Substitutions in an antibody Fv against a DUF3127 protein

The target is a DUF3127 domain-containing protein from Prevotellaceae: MEFTGKIKVVLPEVSGTSSHGEWKSQQYVVETEEQYPKRLLFEVFGAEKIQQFDIHEGEKVTVSFDPTAREHEGKWFGSNRAWNIVKL

The starting Fv, with heavy (HC) and light (LC) chains each numbered sequentially: VH: QVQLKQSGAELMKPGASVKISCKATGYTFTRYWMEWVKQRPGHGLEWIGEIYPDDGTINYNEKFKGKATLTADTSSNTAYMQLSSLTSEDSAVYYCARDINGQFPELDLVGMDFWGQGTSVTVSS VL: DIQLTQSPASLSASVGETVTITCRASGNIGKKLAWYQQKQGKSPQLLVYNVNNLADGVPSRFSGSGSGTQYSLKINSLQPEDFGNYYCQHQDSGRSTFGGGTKLELK

This is the structural model for those sequences.
Amino acid sequence: MEFTGKIKVVLPEVSGTSSHGEWKSQQYVVETEEQYPKRLLFEVFGAEKIQQFDIHEGEKVTVSFDPTAREHEGKWFGSNRAWNIVKL
Amino acid sequence: QVQLKQSGAELMKPGASVKISCKATGYTFTRYWMEWVKQRPGHGLEWIGEIYPDDGTINYNEKFKGKATLTADTSSNTAYMQLSSLTSEDSAVYYCARDINGQFPELDLVGMDFWGQGTSVTVSS
Amino acid sequence: DIQLTQSPASLSASVGETVTITCRASGNIGKKLAWYQQKQGKSPQLLVYNVNNLADGVPSRFSGSGSGTQYSLKINSLQPEDFGNYYCQHQDSGRSTFGGGTKLELK
């Protein structure tokens, strides 16, 4: 899926240690440039990809992402993980 | 439906190398760790290592470093394990298995929820 | 590294009995433990993940419990299809280990 807009928010990095080792993720809000804007919360997973994509507030981008969700103990968890970022 | 289909049985000579394939269907291959497990008769289950196909990150059991090489081909949704310098100690059934902890590491789930059918490797003199 | 010790190594039981298999960890592993069943000539199958969560399709006669270093798998009302080998498994920080296994034989 693709979403084009302007980066509105760069959220703080989140990290931890899992059964598979150390991980890092960062979330961003991208917003369309129209009268009634739409917003997408998406994530970049992994320290290398976060550094590679180098996303800053105010940049106009097209986000390529995979939406997914998982149920665990009666709760649903969702993610829009970016696999590519194109700066405009 | 999630399926892991492994390549067929192998009869090998000592000193040779063998490459076992594990083709994944029914889920997003790049978002789950793939585990590799060895089973010799009388030795139970032994963890070899795991690969994250998205970025190729690998964790090995130290015992298998230099013996096993894990790779993944995201274009064919296939994981591979190569065993080198085969000896009689390498005669076993080898399994691939999907880790239950998909793309949500914060849930920190532990388990291997789908297993391949196993690949028998026999090393003869 | 964490070591897992299963007990008993083997046991025999009759249909309808309740059995308990234990797994002891060399250090605190919290909820990072799974249980597997392996029938003769078949691949292992996940029974329980994260101590007490049944995997899909696993009968409710199976249950897991424990905390810290002591964990158990309980099988209520043992059925003929329950015989085989049972393994516990722990994973943390990119390292995984299995217990030595418990052979369950039906009389």
């Amino acid at each position: 899926m693709e979403f084009t807009g302007k980066i509105k928010v760069v959220l703080p990095e989140v990290s931890g240690t899992s059964s598979h080792g150390e991980w890092k993720s960062q979330q961003y809000v991208v917003e369309t440039e129209e009268q009634y804007p739409k917003r997408l919360l998406f994530e970049v997973f992994g320290a290398e990809k976060i550094q590679q994509f180098d996303i800053h507030e105010g940049e106009k981008v097209t986000v390529s992402f995979d939406p997914t969700a998982r149920e665990h103990e009666g709760k649903w968890f969702g993610s829009n993980r970016a696999w590519n970022i194109v700066k405009l | 439906q999630v399926q892991l289909k492994q390549s067929g049985a192998e009869l090998m000579k000592p000193g040779a190398s063998v490459k076992i394939s594990c083709k994944a269907t029914g889920y997003t291959f790049t978002r789950y760790w793939m585990e590799w497990v060895k089973q010799r008769p009388g030795h139970g289950l032994e963890w070899i290592g795991e690969i994250y196909p998205d970025d190729g990150t690998i964790n090995y059991n130290e015992k298998f470093k230099g013996k096993a090489t894990l790779t993944a081909d995201t274009s064919s949704n296939t994981a591979y394990m190569q065993l080198s310098s085969l000896t009689s100690e390498d005669s076993a059934v080898y399994y691939c298995a999907r880790d239950i902890n998909g793309q949500f590491p914060e849930l920190d789930l532990v388990g291997m929820d789908f297993w391949g059918q196993g690949t028998s490797v026999t090393v003869s003199s | 590294d964490i070591q897992l010790t299963q007990s008993p190594a083997s046991l025999s039981a009759s249909v309808g009995e309740t059995v308990t298999i234990t797994c002891r960890a060399s250090g605190n592993i919290g909820k990072k433990l799974a249980w597997y069943q392996q029938k003769q000539g078949k691949s292992p199958q996940l029974l329980v993940y994260n101590v007490n969560n049944l995997a899909d399709g696993v009968p409710s006669r199976f249950s897991g419990s424990g905390s810290g270093t002591q964990y158990s798998l309980k099988i209520n009302s043992l059925q003929p299809e329950d015989f085989g080998n049972y393994y516990c498994q722990h994973q943390d920080s990119g390292r995984s280990t299995f217990g030595g296994g418990t052979k369950l034989e039906l009389k």

All structures and changes in binding described here are predictions, not measurements.

Round 1. LC p.Asp92Glu/p.Ser93Lys alters CDR-L3, where Asp92 grazes target Ser18 and Ser19, and Ser93 pairs with both through backbone hydrogen bonds. The way I see it, the pair is a non-event for predicted binding, and the starting Fv remains the working design. LC Lys93 keeps only the bond to Ser19, while HC Asp108 settles against Ser18. Main-chain pairing probably tolerates different side chains.

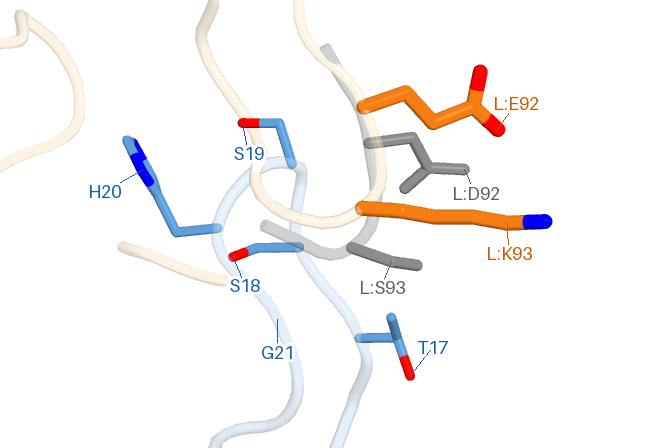
LC p.Asp92Glu/p.Ser93Lys, with old side chains in gray, new ones in orange and target Thr17 to Gly21 in blue. Only one of the repeated predictions is pictured each time, with dashes for its possible hydrogen bonds; the description keeps to bonds found in a majority of the models.

Round 2. LC p.Lys32Arg replaces a CDR-L1 lysine that has no lasting target contact. If it goes ahead, the working design is predicted to be matched as a binder, so lysine stays. The arginine bonds to the backbone of target Thr17 and rests on Ser19, but contacts with target Ser18, His20 and His72 lapse elsewhere. Gains and losses may simply cancel.

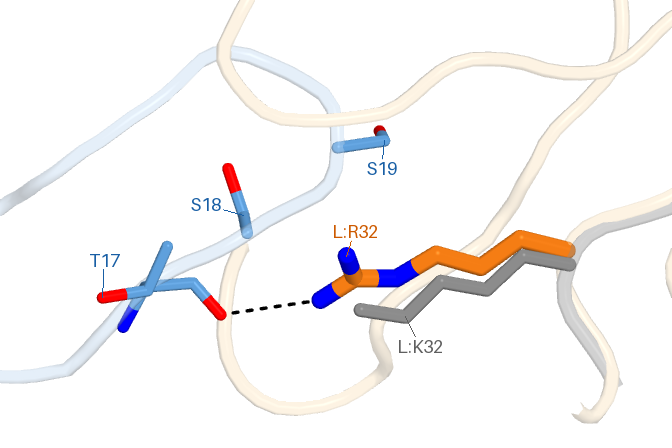
LC p.Lys32Arg beside target Thr17, Ser18 and Ser19.

Round 3. HC p.Glu50Leu/LC p.Asp92Trp replaces a CDR-H2 glutamate that lies against and hydrogen-bonds to target His20, along with the aspartate skimming target Ser18 and Ser19. Given these substitutions, the variant is expected to fall far short of the working design in binding. No reliable bound arrangement emerges, so contacts cannot explain the result. Leucine's inability to make the side-chain bond and tryptophan's bulk are both possible causes.

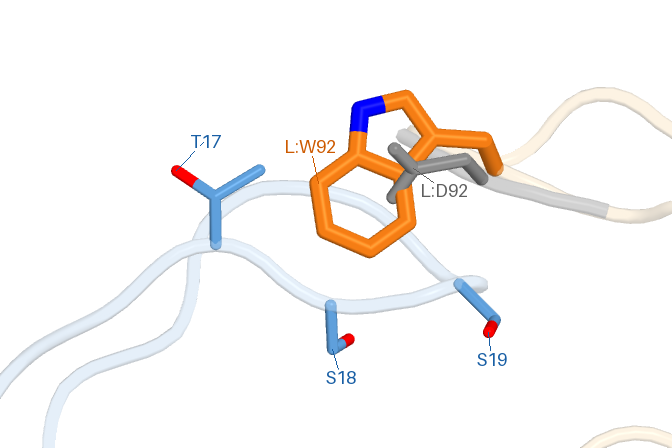
LC p.Asp92Trp beside target Thr17, Ser18 and Ser19.

Round 4. HC p.Glu50Lys/LC p.Asn53Asp reverses the charge beside target His20 and changes a CDR-L2 asparagine that brushes target Glu73. As I see it, this is a loss for predicted binding. The variant cannot be placed on the target with confidence. Lysine removes a hydrogen-bond acceptor, and aspartate might repel Glu73, but this round does not separate the effects.

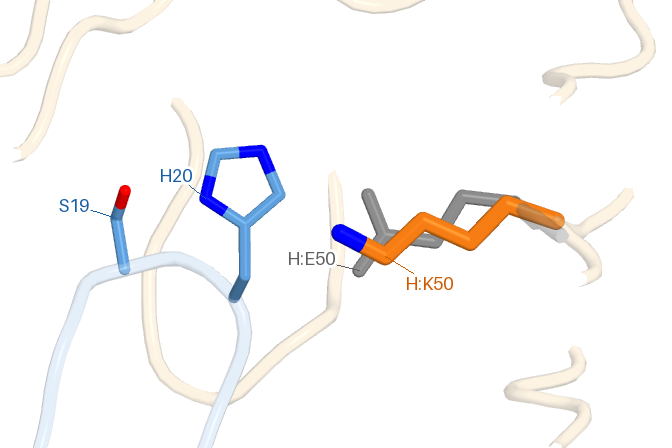
HC p.Glu50Lys beside target Ser19 and His20.

Round 5. HC p.Glu50Trp/p.Leu109Ser changes the same partner of target His20 and a CDR-H3 leucine resting on target His72. If the pair goes ahead, the working design is expected to remain the better binder. Trp50 still covers His20, which now bonds to HC Glu35 but loses its bonds from HC positions 50 and 59. Ser109 trades the His72 contact for a hydrogen bond to target Arg70. The new polar contacts apparently do not repay what is lost.

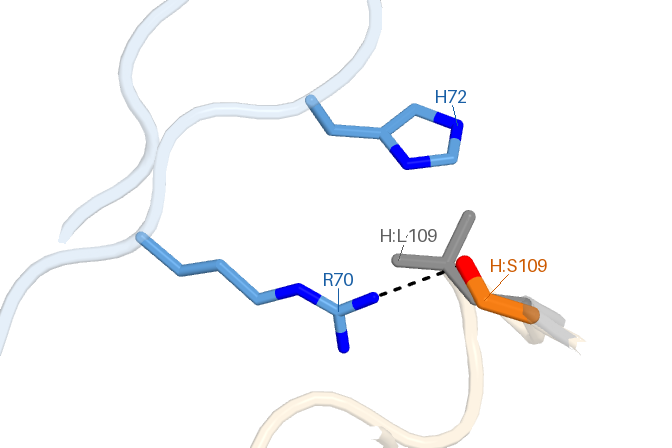
HC p.Leu109Ser with target Arg70 and His72.

Round 6. HC p.Glu50Lys now comes alone, replacing the carboxylate bonded to target His20. Given this substitution, the variant is expected to bind less well than the working design. Its position on the target is again uncertain, but this time the loss belongs to a single residue. A likely reason is that a histidine donating a hydrogen bond suits an acceptor better than a positively charged donor.

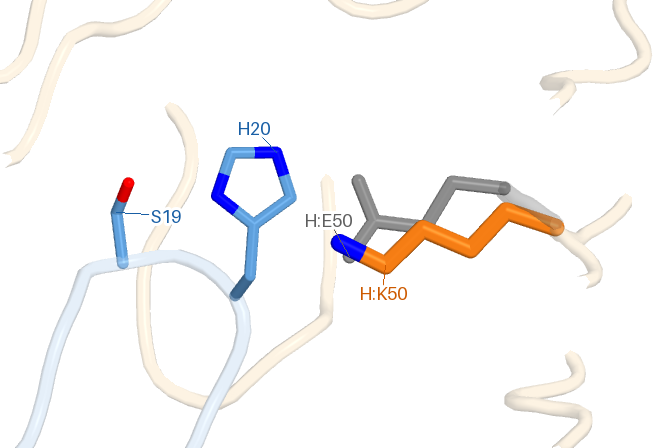
HC p.Glu50Lys with target Ser19 and His20.

Round 7. HC p.Trp33Tyr/p.Glu50Asn shrinks two neighbours of target His20, the CDR-H1 tryptophan lying against it and the glutamate bonded to it. I read the combination as a loss for modelled binding. There is no dependable structure from which to take contacts, though a smaller ring and a shorter, neutral side chain could leave the histidine poorly enclosed.

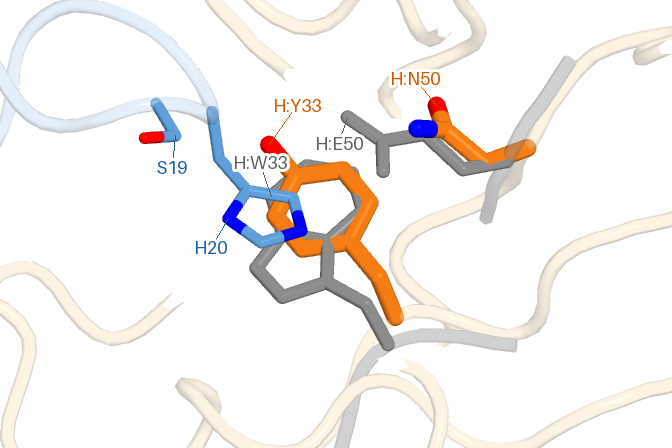
HC p.Trp33Tyr/p.Glu50Asn near target Ser19 and His20.

Round 8. HC p.Glu50Asn/p.Asp108Ile removes two acids, the partner of target His20 and a CDR-H3 aspartate bonded to the backbone of target Ser19. If both go ahead, the working design is predicted to stay the stronger binder. Asn50 hardly reaches His20, and Ile108 leans on target Ser18 without the former bond. HC Glu35 and Asn101 supply substitute bonds to His20 and Ser19 respectively, which seem not to equal the originals.

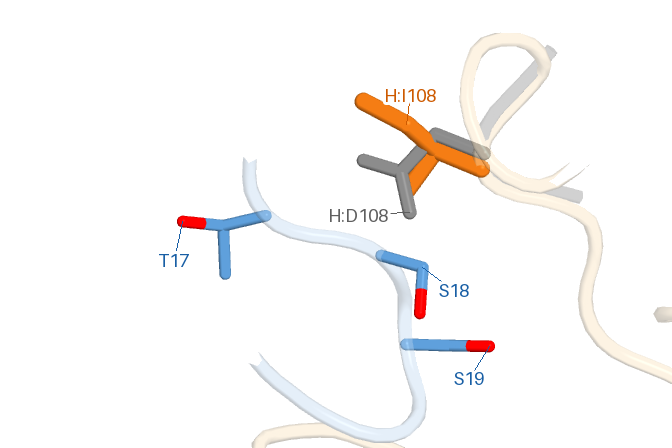
HC p.Asp108Ile beside target Thr17, Ser18 and Ser19.

Round 9. HC p.Gln103Phe/LC p.Ser93Asn changes a CDR-H3 glutamine that lies on target Thr68 and Arg81, and the serine paired with target Ser18 and Ser19. Given these substitutions, the variant is expected to surpass the working design in binding, and both are carried forward. Phe103 keeps a backbone bond to Arg81 while its ring meets target Ser18, Trp23 and Phe45. Asn93 preserves the pairing and reaches target Thr17, and HC Asp108 adds contacts with Ser18 and Ser19. Either the aromatic packing or the fuller hold on the loop could be responsible.

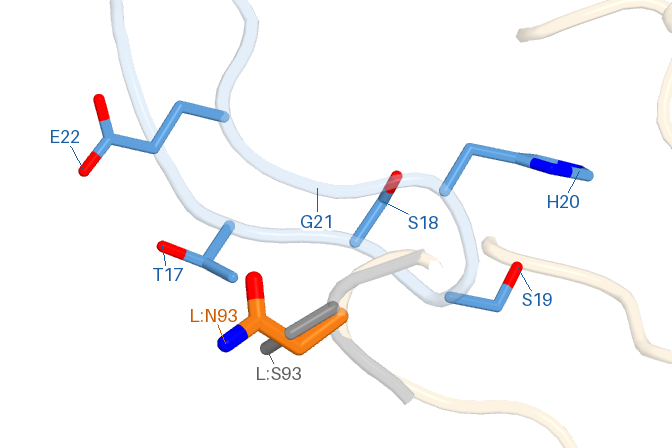
LC p.Ser93Asn alongside target Thr17 to Glu22.

Round 10. HC p.Glu50His/p.Phe103Tyr replaces the glutamate at target His20 and adds a hydroxyl to the ring touching target Ser18, Trp23 and Phe45. To my eye, this is a non-event for predicted binding, and neither change is kept. His50 only grazes His20, and Tyr103 retains just the backbone bond to target Arg81. A new bond from HC Asn101 to His20 may compensate, as may packing by HC Thr28 and Ile100. Neither Glu50 nor the packing of Phe103 appears indispensable in this setting.

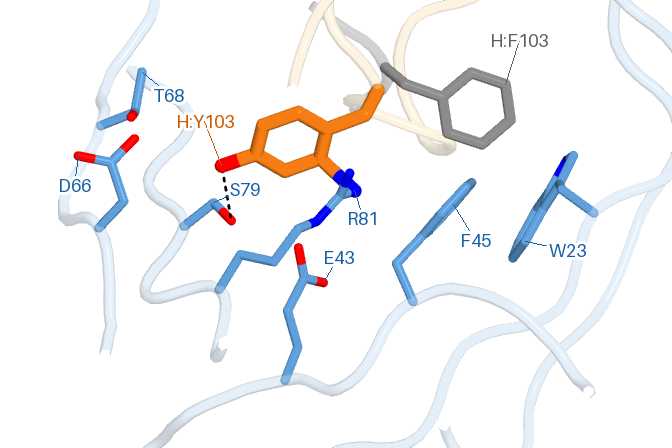
HC p.Phe103Tyr among target Trp23, Phe45, Thr68 and Arg81.

Round 11. LC p.Lys32Arg returns, with the lysine now lightly touching target Ser18 and Ser19. If it goes ahead, the working design is expected to be the better binder. Arginine merely skims target Thr17 to Ser19, while HC Asp108 and LC Asn93 lose the loop contacts gained in round 9. That may be why a previously neutral substitution now carries a cost.

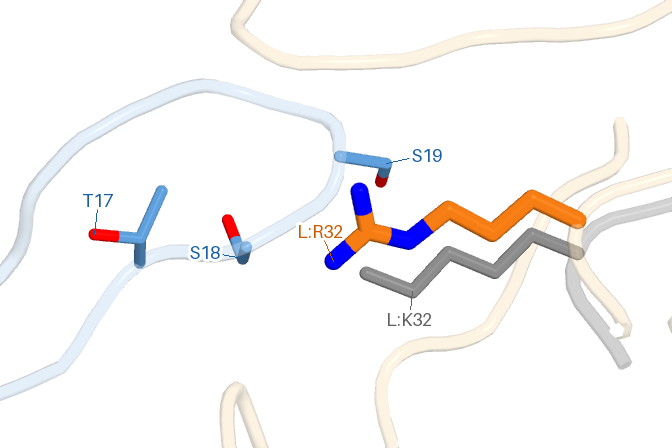
LC p.Lys32Arg near target Thr17, Ser18 and Ser19.

Round 12. HC p.Trp33Asn/p.Tyr52Ile removes the indole against target His20 and a CDR-H2 tyrosine that touches target Phe45 and bonds to Arg81. Given this pair, the variant is expected to fall short of the working design in binding. Asn33 scarcely meets His20, Ile52 finds no stable partner, and HC Glu50 and Asn59 also lose their bonds to the histidine. The aromatic residues probably help to position their neighbours as well as making contacts themselves.

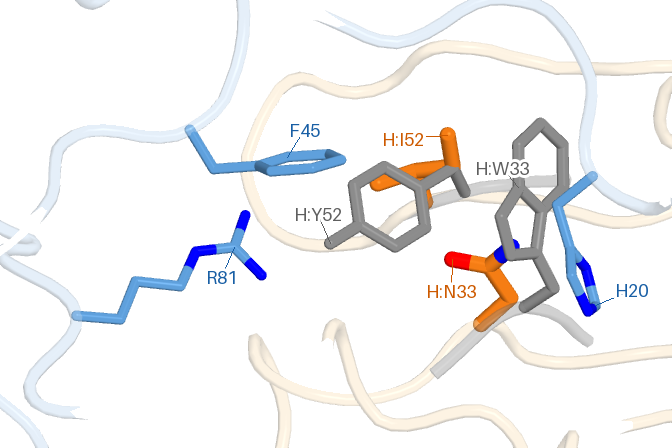
HC p.Trp33Asn/p.Tyr52Ile with target His20, Phe45 and Arg81.

Round 13. LC p.Gln91Met replaces a CDR-L3 glutamine that rests on target Ser19 and hydrogen-bonds to His20. The way I see it, this is a gain for predicted binding, and it joins the working design. Methionine fits against both residues, and its backbone bonds to Ser19, although LC Asn93 lets go of target Thr17 and Ser18. With polar partners already supplied by the heavy chain, His20 may profit more from a flexible nonpolar cover than from another hydrogen bond.

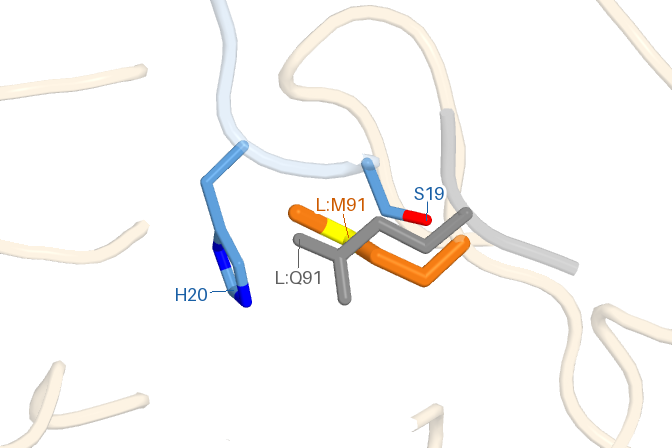
LC p.Gln91Met beside target Ser19 and His20.

Round 14. HC p.Arg31Tyr/p.Ile100Phe introduces two rings. In CDR-H1, Arg31 bonds to target Ser79 and lies against Thr68 and the like-charged Arg81; in CDR-H3, Ile100 touches target Arg70. If the pair goes ahead, the working design is predicted to keep its lead as a binder. Tyr31 engages target Asp66 and Arg81, and Phe100 holds Arg70, but HC Phe103 shifts from target Trp23 and Phe45 to Thr68, Ser79 and Arg81. Relief of charge repulsion apparently does not offset the rearrangement.

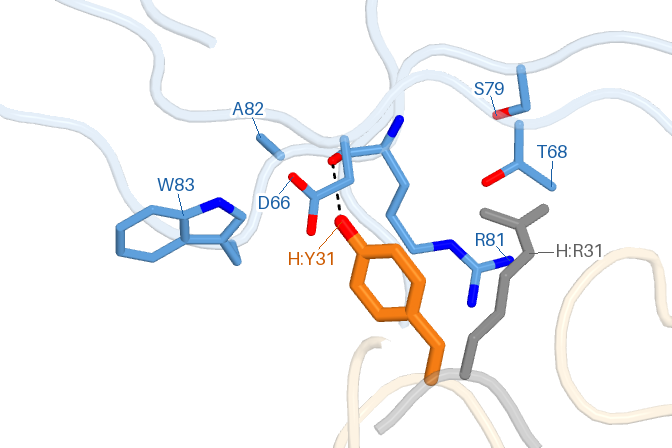
HC p.Arg31Tyr among target Asp66, Thr68, Ser79 and Arg81.

Round 15. HC p.Trp33Gln/LC p.Asn53Tyr changes the tryptophan on target His20 and the asparagine at the fringe of target His72 and Glu73. Given these substitutions, the variant is expected to trail the working design in binding. Gln33 touches and bonds to His20, and Tyr53 meets both of its target neighbours and bonds to Glu73. However, HC Phe104 loses contact with target Ala69 and Gly78. That loss, or the missing indole, may outweigh the added bonds.

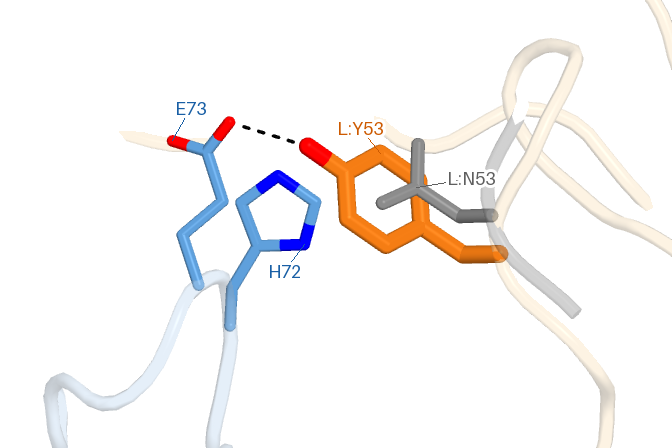
LC p.Asn53Tyr beside target His72 and Glu73.

Round 16. HC p.Asn101Asp/p.Phe103Gly alters CDR-H3, where Asn101 brushes target His20 and Phe103 lies on target Trp23 and Phe45. I read this as a gain for predicted binding, and both substitutions are carried forward. Asp101 still only brushes His20, and Gly103 keeps the backbone bond to target Arg81. HC Arg31 gains a salt bridge to target Asp66 and bonds to the backbones of Asp66 and Ser79. Glycine may give Arg31 room, or the added acid may suit the target's nearby basic residues; neither effect is isolated.

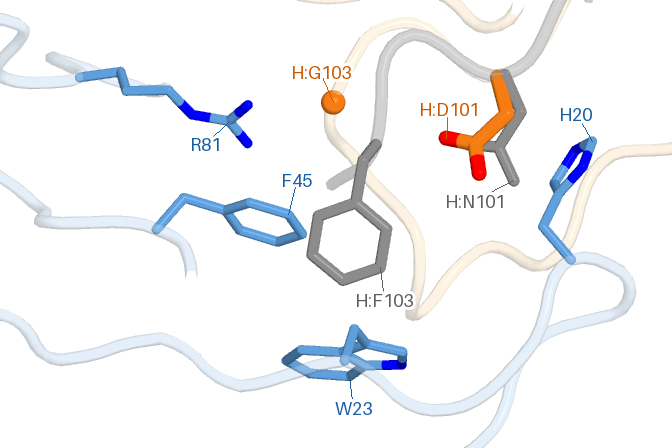
HC p.Asn101Asp/p.Phe103Gly with target His20, Trp23, Phe45 and Arg81.

Round 17. HC p.Gly103Phe/LC p.Lys32Arg restores the ring where glycine bonds to target Arg81, and replaces the lysine grazing target Ser19. If both go ahead, the working design is predicted to be by far the better binder. Phe103 now lies on target Thr68 and Arg81, and Arg32 engages target Thr17 and Ser19. HC Thr28 loses its hold on target Asp66, and HC Arg31 its bond to the Ser79 backbone. The ring may crowd CDR-H1, but round 11 suggests that Arg32 could share the blame.

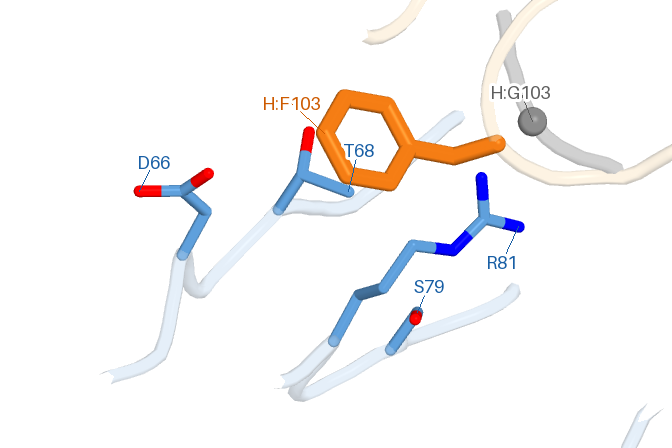
HC p.Gly103Phe among target Asp66, Thr68, Ser79 and Arg81.

Round 18. HC p.Thr30Ala/p.Gly102Met changes residues in CDR-H1 and CDR-H3 that make no persistent target contact. Given this pair, the variant is expected to fall far short of the working design in binding. Ala30 remains unengaged and Met102 reaches target Arg70, while HC Thr28 and Arg31 lose hydrogen bonds to target Asp66. One or both original residues probably support loop shape, as glycine often does by allowing unusual backbone angles.

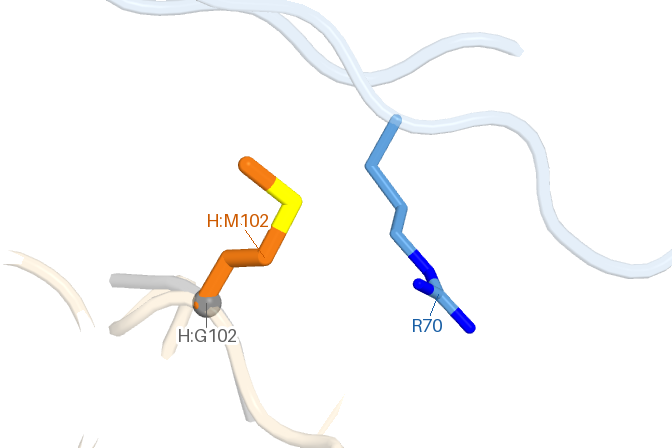
HC p.Gly102Met beside target Arg70.

The best design overall is that of round 16, which differs from the start by HC p.Asn101Asp/p.Gln103Gly and LC p.Gln91Met/p.Ser93Asn. It is predicted to bind far better than the starting Fv, through a confidently modelled interface.

Its sequence is: VH: QVQLKQSGAELMKPGASVKISCKATGYTFTRYWMEWVKQRPGHGLEWIGEIYPDDGTINYNEKFKGKATLTADTSSNTAYMQLSSLTSEDSAVYYCARDIDGGFPELDLVGMDFWGQGTSVTVSS VL: DIQLTQSPASLSASVGETVTITCRASGNIGKKLAWYQQKQGKSPQLLVYNVNNLADGVPSRFSGSGSGTQYSLKINSLQPEDFGNYYCQHMDNGRSTFGGGTKLELK

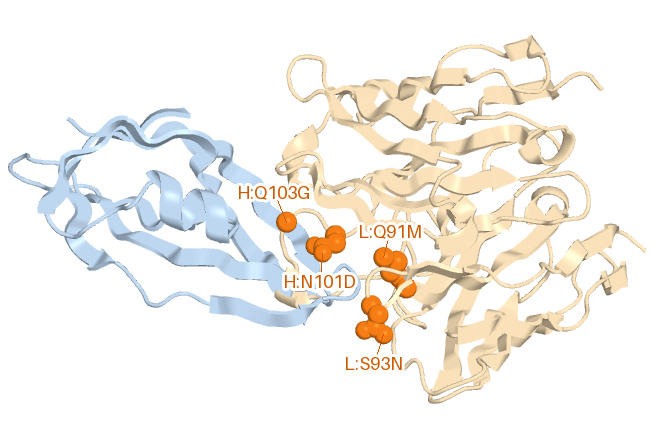
The final complex, with the target in pale blue, the binder in pale orange and side chains that differ from the start as orange spheres.

The predictions favor a binder that encloses target His20, with tryptophan at HC 33, acids at HC 50 and 99, asparagine at HC 59 and methionine at LC 91. That methionine is the only gain traced to a single substitution. The adjoining target Ser19 is held by HC Asp108 and the backbone of LC 93 and 94.

On the target's strands, the favored design uses nonpolar CDR-H3 side chains: HC Phe104 across target Thr68 to Arg70 and Phe77 to Ser79, HC Pro105 on Trp23 and Phe45, and HC Leu107 and Leu109 around His72. Polar anchors join HC Thr28 and Arg31 to target Asp66, HC Tyr52 to Arg81, and HC Asp54 to Lys49. Aspartate followed by two glycines is the best combination tried at HC 101 to 103.

The predictions argue against lysine at HC 50 and find no benefit in arginine at LC 32. From paired substitutions only, they also discourage replacing HC Trp33, most other replacements of HC Glu50, and adding bulk to those two glycines. A new contact is seldom favored when it costs the existing hold on target His20 or Asp66.